User: The target is phosphopantetheine adenylyltransferase from Sphaerochaeta, an enzyme of coenzyme A synthesis.

Target sequence: MSVLSRTAILPGSFDPPTNGHIDIIERSARLYEKLYVVVAENVQKQCLFTAEERMDMLRQILCDHKNIEVVSYRGLVVDFARDHQVGVMIRGVRALVDFGYEFELAMTNKQLNPNLEVLFMPTSPKYFQLRSSAIKEMAAYGADISPMVPPLVVQMMRNRIKLLTL

Starting minibinder, 74 residues: MTLIEGALMVFADVLLEQVLEGKVDFEDAYERFLDEFDVWLRANGMSLGDLSDDEMAEIRYQTYLFFDFNFNFD

Backbone model:
Amino acid sequence: MSVLSRTAILPGSFDPPTNGHIDIIERSARLYEKLYVVVAENVQKQCLFTAEERMDMLRQILCDHKNIEVVSYRGLVVDFARDHQVGVMIRGVRALVDFGYEFELAMTNKQLNPNLEVLFMPTSPKYFQLRSSAIKEMAAYGADISPMVPPLVVQMMRNRIKLLTL
Amino acid sequence: MTLIEGALMVFADVLLEQVLEGKVDFEDAYERFLDEFDVWLRANGMSLGDLSDDEMAEIRYQTYLFFDFNFNFD
């Protein structure tokens, strides 16, 4: 008799990590014996931070959670799940419009990877509409992003945006 | 195995090769996929020319969704 998976993955770009990301990660960590936070290396979009910088930020932010392992991965996220014998992937959803698209993504994946369950976790209402792209844009215009990201990320964003605008 | 499942199997293999080459791009992957998918179709008694415009559009859409599932995150 097999038991349910005690390990989950939570993939993302985390560029930068947001309070919405941290909320979903911490809530997921309470449900599983182990949570892989998977920093995607092979994203089509150009990232503001390197994969190692994003991992380092997440490791510092999440250091008090002993069941969280932050890793980077170069490959198909479904292959990571299979290689680590993980049956659950968690995806955060922020809005109903996003859920429709996320549902289609999950159903397409299910056709090839029936043993990987995709679970959707709605973000907390106070982080509704937090998107990394919006935060980058706000920071570039000098807006205060401190309510949206952890304090470490505020400093990292200020330093990075200053370099790009000089 | 359905037509879409076969397409996604072939497309996943193409994506893995691109990861190993260090270059991941949907349009480049889709172009290579079409050649490999035609080979797969011919092994199953079909060809790309046998597919309708609607079937080709659905294949493109499903391969794009699979790409996004694996490589695009917010």

Where does the binder sit?

Reply: Its first and third helices meet the target's Tyr101 to Leu112 helix and Arg74 to Val78 stretch, while its tail reaches target Pro11 and Arg91. All structures and binding outcomes here are computed predictions, not measurements.

User: Binder Tyr64, in helix 3, grazes target Tyr101. Is the Tyr64Gly mutant a stronger binder?

Reply: No, it's predicted to be weaker, and its placement is uncertain. Tyr64 offers little contact, so the likelier cost is glycine loosening the helix.

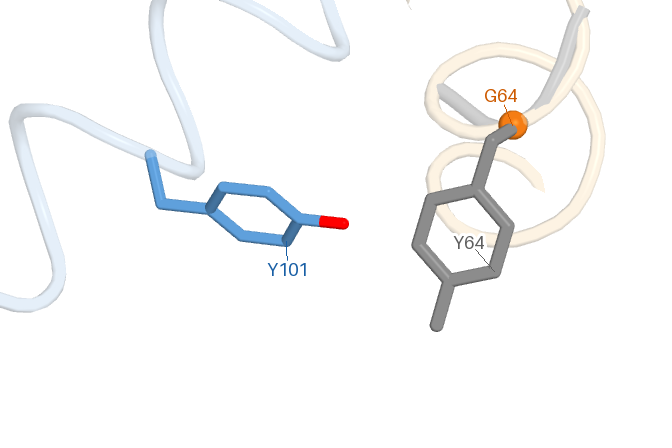
Tyr64Gly overlaid on the earlier pose, with the old side chain gray, the new residue orange and target Tyr101 blue. Only one of the repeated predictions is pictured each time, with dashes for its possible hydrogen bonds; a bond that most other predictions lack is treated as absent in the text.

User: Phe66, in the same helix, rests on target Leu112. Is Phe66Tyr going to bind worse?

Reply: No, far better in the prediction, making it the best design so far. Tyrosine keeps that contact, adds target Leu76, Thr108 and Asn109, and hydrogen-bonds to Asn113. Its hydroxyl seems to suit the polar edge of a greasy patch.

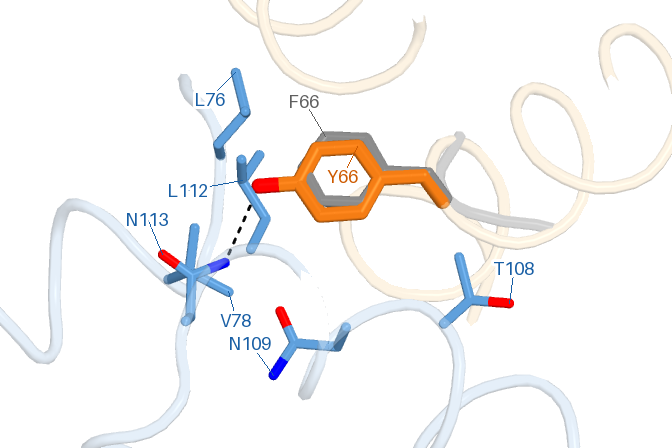
Phe66Tyr among target Leu76, Thr108, Asn109, Leu112 and Asn113.

User: Asn70, in helix 3, hydrogen-bonds to the backbone of target Val77 and Val78. Briefly: Asn70Met and binding?

Reply: It greatly impairs predicted binding, leaving no reliable docking. Methionine's side chain cannot replace the amide's hydrogen bonds, which probably anchor this end of the helix.

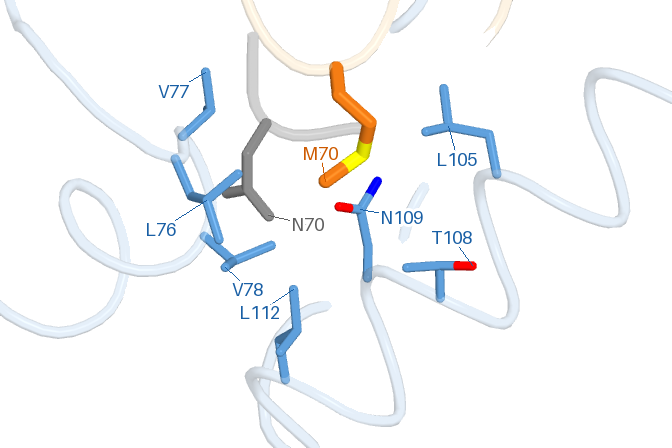
Asn70Met near target Leu76, Val77 and Val78.

User: Val24, in a binder loop, brushes target Gln44. Does Val24Glu strengthen binding?

Reply: No, modelled binding gets weaker. Glutamate lies against target Asn42, Val43 and Gln44, its backbone bonding to Gln44. Elsewhere, though, binder Gln62 loses its bond to target Gln111 and binder Tyr66 leaves target Leu76, which may outweigh the gains.

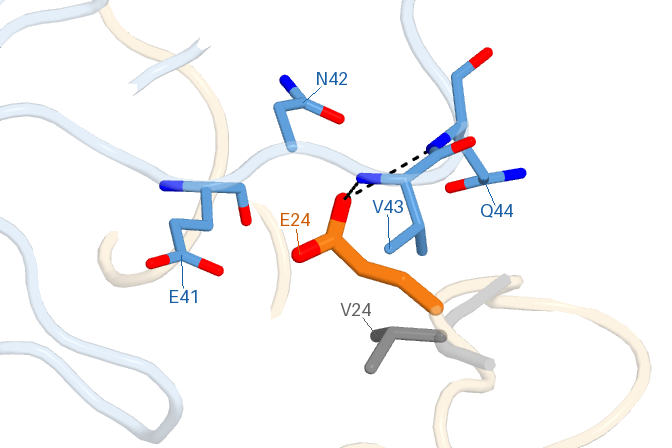
Val24Glu beside target Asn42, Val43 and Gln44.

User: Val19, in helix 1, touches target Arg74 and Gly75. The tail's Phe73 nestles among target Pro11, Gly12, Ala40, Val77 and Arg91. After Val19Ile and Phe73Tyr, does the binder hold on more or less avidly?

Reply: Less avidly, the prediction suggests. Isoleucine adds target Leu76, but binder Tyr66 loses it, and the new tyrosine lacks the contact with target Val77. Extra bulk at either position could be responsible.

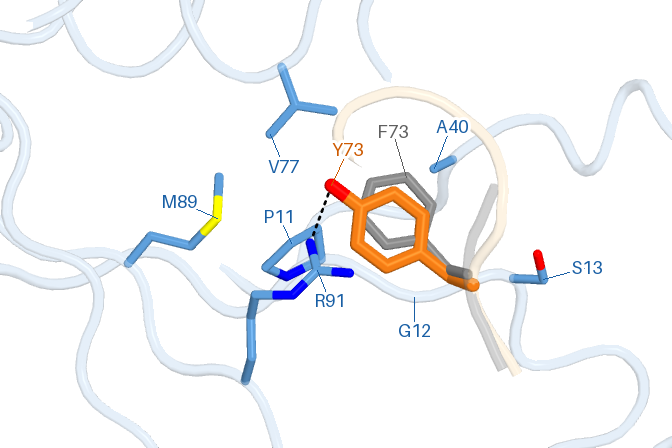
Phe73Tyr among target Pro11, Gly12, Ala40, Val77 and Arg91.

User: Glu5, in helix 1, only skims target Gln111 and Leu112, and binder Tyr64 still grazes target Tyr101. Is the mutant with Glu5Gln and Tyr64Glu a stronger binder?

Reply: Yes, it's predicted to be stronger, and both changes carry forward. Gln5 hydrogen-bonds to the backbone of target Gln111, while Glu64 has no lasting target contact. An amide can donate a bond that a carboxylate cannot, which may help, but the two changes' effects can't be separated.

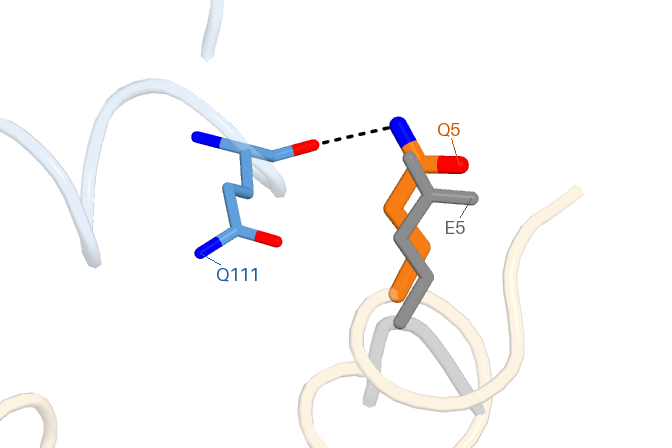
Glu5Gln beside target Gln111.

User: Leu8, in helix 1, meets target Thr108. Leu65, in helix 3, sits among target Tyr101, Glu104, Leu105 and Thr108. Is Leu8Val with Leu65Val going to bind worse?

Reply: Yes, far worse by the prediction, with no dependable placement. Valine is shorter and less suited to helices, so either change might undo the fit against the target helix.

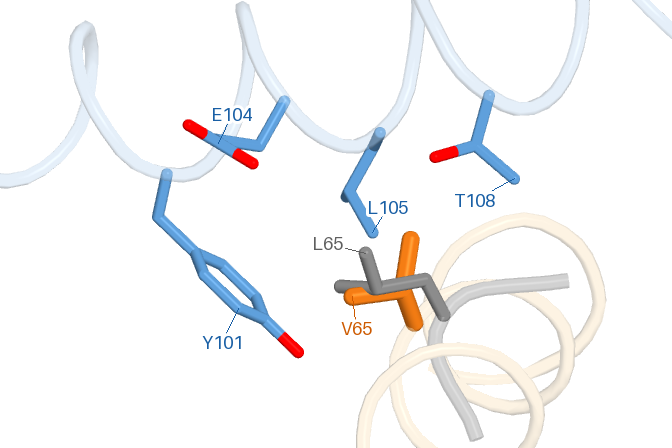
Leu65Val with target Tyr101, Glu104, Leu105 and Thr108.

User: Phe26, in helix 2, hardly reaches target Gln44. Briefly: Phe26Asp and binding?

Reply: Essentially no predicted effect, so the change isn't kept. Aspartate's contact is just as faint, suggesting a peripheral position.

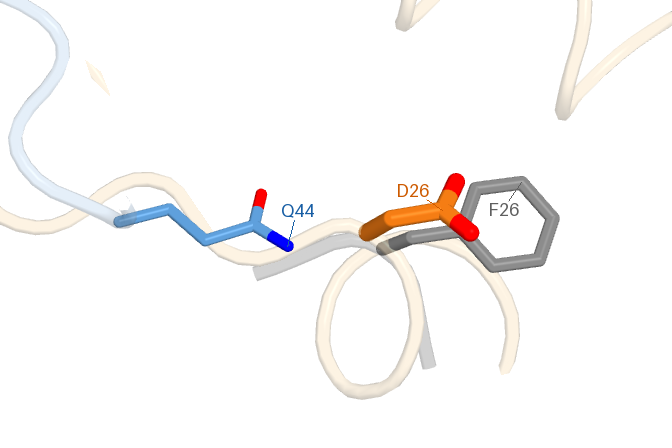
Phe26Asp near target Gln44.

User: Met9, in helix 1, now only brushes target Leu112. Does Met9Val strengthen binding?

Reply: No, computed binding stays about the same, and methionine remains. Valine settles against Leu112, but that and small shifts elsewhere apparently add up to little.

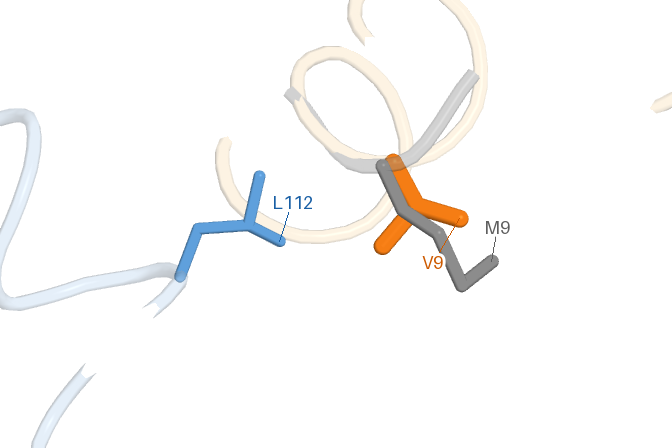
Met9Val beside target Leu112.

User: In helix 3, Asp68 hydrogen-bonds to target Tyr101, and Phe71 covers target Gly75 and Leu76. After Asp68Lys and Phe71Met, is binding more or less avid?

Reply: Less avid, as modelled. Lysine touches target Tyr101 and Leu105 without the hydrogen bond, and methionine makes only glancing contacts. Losing either the bond or the ring's broad face could explain it.

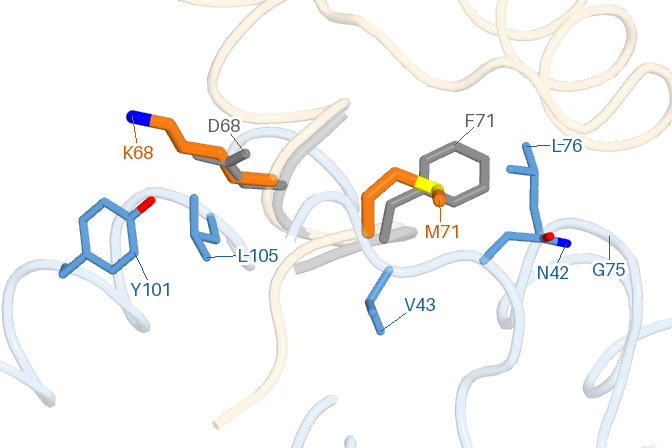
Asp68Lys and Phe71Met with target Gly75, Leu76, Tyr101 and Leu105.

User: Binder Tyr66 lies against target Leu76, Thr108, Asn109 and Leu112 and bonds to Asn113. Is Tyr66Arg a stronger binder?

Reply: No, it's expected to be much weaker, and no clear binding mode emerges. Arginine can donate hydrogen bonds, but this partly greasy spot probably prefers an uncharged ring.

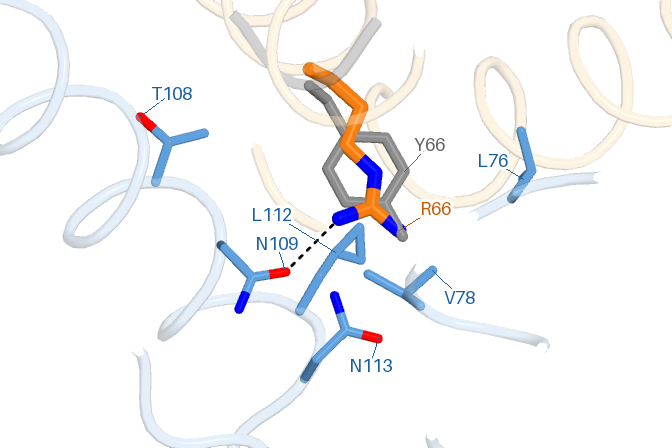
Tyr66Arg among target Leu76, Thr108, Asn109, Leu112 and Asn113.

User: Gln62, in helix 3, hydrogen-bonds to target Thr108 and Gln111, while binder Phe26 skims target Gln44. Is Phe26Gln with Gln62Asp going to bind worse?

Reply: Yes, predicted binding is far worse, and the docking is unreliable. Since position 26 tolerates aspartate, suspicion falls on Gln62Asp, whose shorter, charged side chain may miss those bonds, though it isn't tested alone.

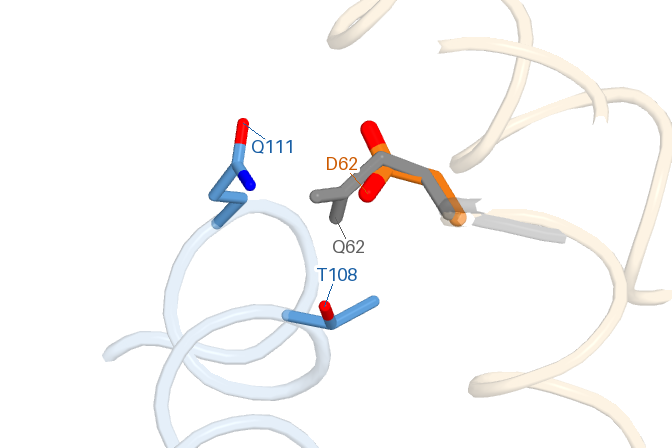
Gln62Asp overlaid on the earlier pose, with target Thr108 and Gln111.

User: Binder Leu65 fits among target Tyr101, Glu104, Leu105 and Thr108. Briefly: Leu65Tyr and binding?

Reply: It sharply impairs modelled binding. Tyrosine bonds to target Glu102 but leaves Glu104 and Thr108, and binder Gln5 and Tyr61 lose their hydrogen bonds. The larger ring seems to push the helices out of alignment.

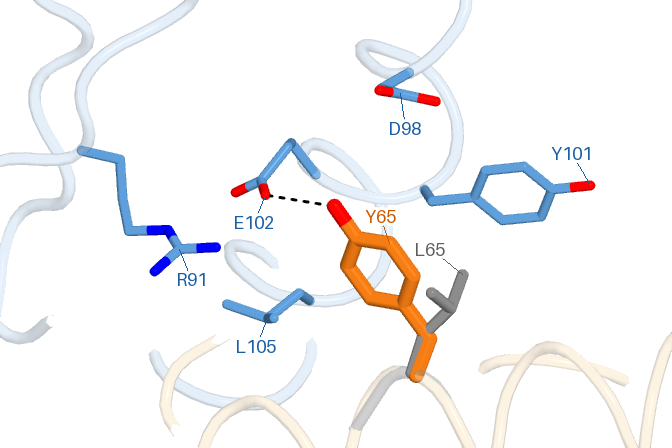
Leu65Tyr near target Tyr101, Glu102 and Leu105, with the old binder overlaid on the new pose.

User: Ala12, in helix 1, lightly touches target Leu76 and Leu112. Does Ala12Met strengthen binding?

Reply: No, predicted binding gets far weaker. Methionine presses on Leu112, but binder Leu15 loses target Leu76, and the bonds to target Gln111 from Gln62 and to target Asn113 from Tyr66 disappear. The added bulk probably acts as a wedge.

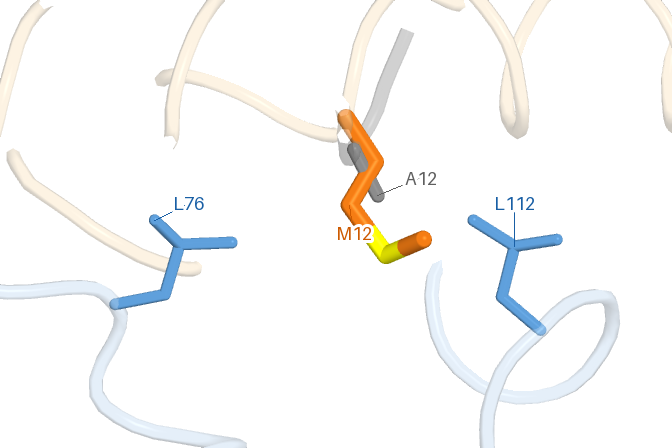
Ala12Met with target Leu76 and Leu112.

User: Leu15, in helix 1, leans on target Leu76, and binder Asn70 holds the backbone of target Val77 and Val78. After Leu15Asp and Asn70Ser, is binding more or less avid?

Reply: Far less avid, the prediction suggests, with no trustworthy placement. Aspartate puts charge beside a greasy residue, and serine may be too short for asparagine's bonds. Either could do the damage.

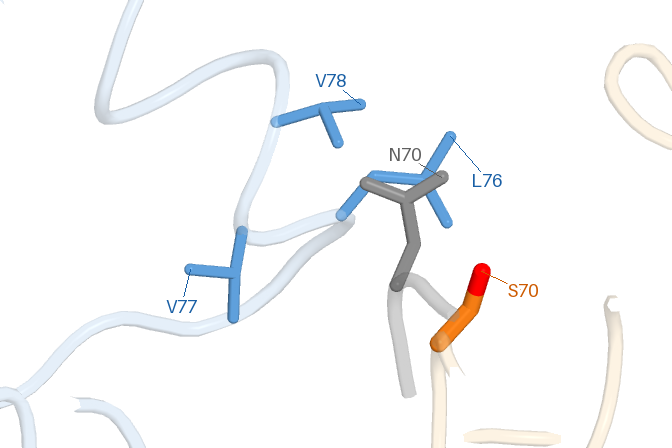
Asn70Ser beside target Leu76, Val77 and Val78.

User: Leu16, in helix 1, just reaches target Leu76 and Asp79. Is Leu16Arg a stronger binder?

Reply: Yes, stronger as computed, and it becomes the best design so far. Arginine lies along Leu76 and forms a salt bridge with Asp79. That apparently outweighs the like charge of nearby target Arg82 and binder Leu15's lost contact with Leu76.

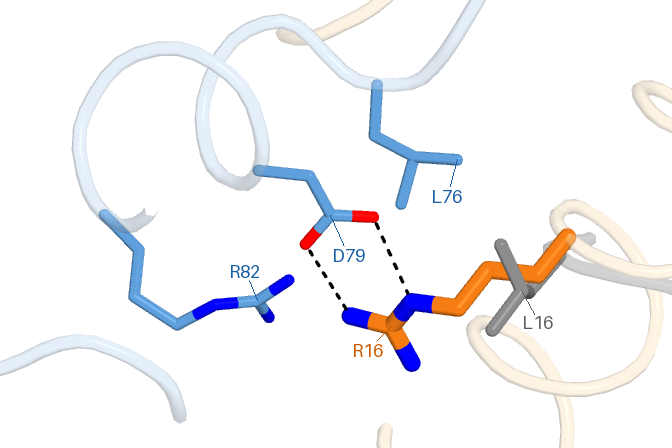
Leu16Arg with target Leu76, Asp79 and Arg82.

User: Binder Asn70 still bonds to the backbone of target Val77 and Val78. Is Asn70Arg going to bind worse?

Reply: Yes, far worse in the prediction, without a convincing bound arrangement. Together with the methionine and serine mutants, this suggests the site needs both asparagine's length and its amide.

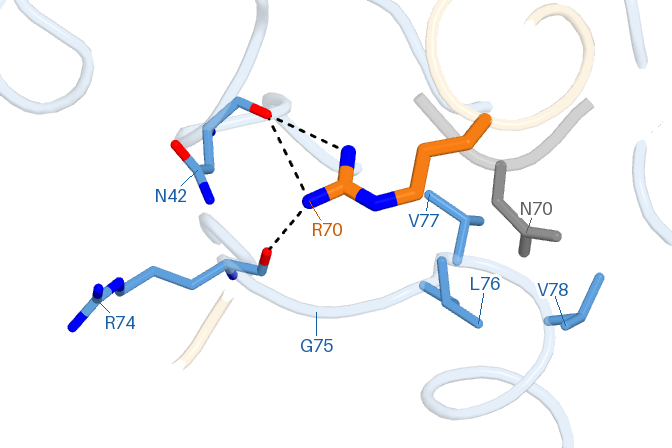
Asn70Arg near target Gly75, Leu76, Val77 and Val78.

User: Which design ranks highest overall?

Reply: The one carrying Glu5Gln, Leu16Arg, Tyr64Glu and Phe66Tyr. It is predicted to bind far better than the start, with a confidently modelled interface.

Final sequence: MTLIQGALMVFADVLREQVLEGKVDFEDAYERFLDEFDVWLRANGMSLGDLSDDEMAEIRYQTELYFDFNFNFD

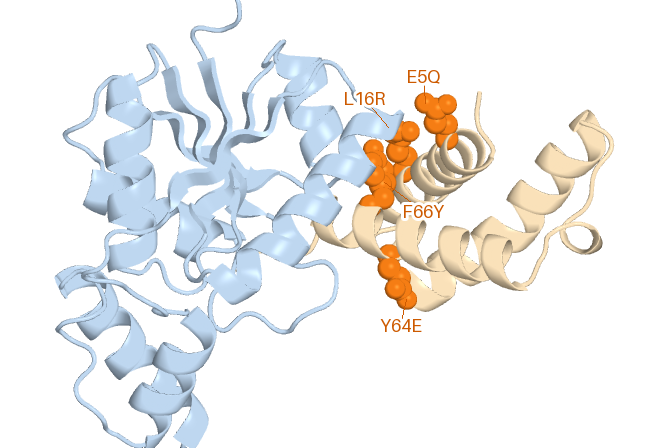
The final complex, with the target pale blue, the binder pale orange and the changed side chains as orange spheres.

User: What does this target want from a binder?

Reply: The predictions favor an interface carried by binder helix 3: amides at 62 and 70 for hydrogen bonds, leucine at 65 for fit, and tyrosine at 66 to reach target Asn113. Binder Phe69, never varied, fills a largely greasy pocket, and Asp68, Phe71 and Phe73 appear worth keeping. On helix 1, they favor a small residue at 12, arginine at 16 facing target Asp79, and possibly glutamine at 5.

They disfavor extra bulk at binder positions 12 and 65, glutamate at 24, glycine at 64, arginine at 66 and replacing Asn70. A new contact tends not to pay when it displaces existing hydrogen bonds.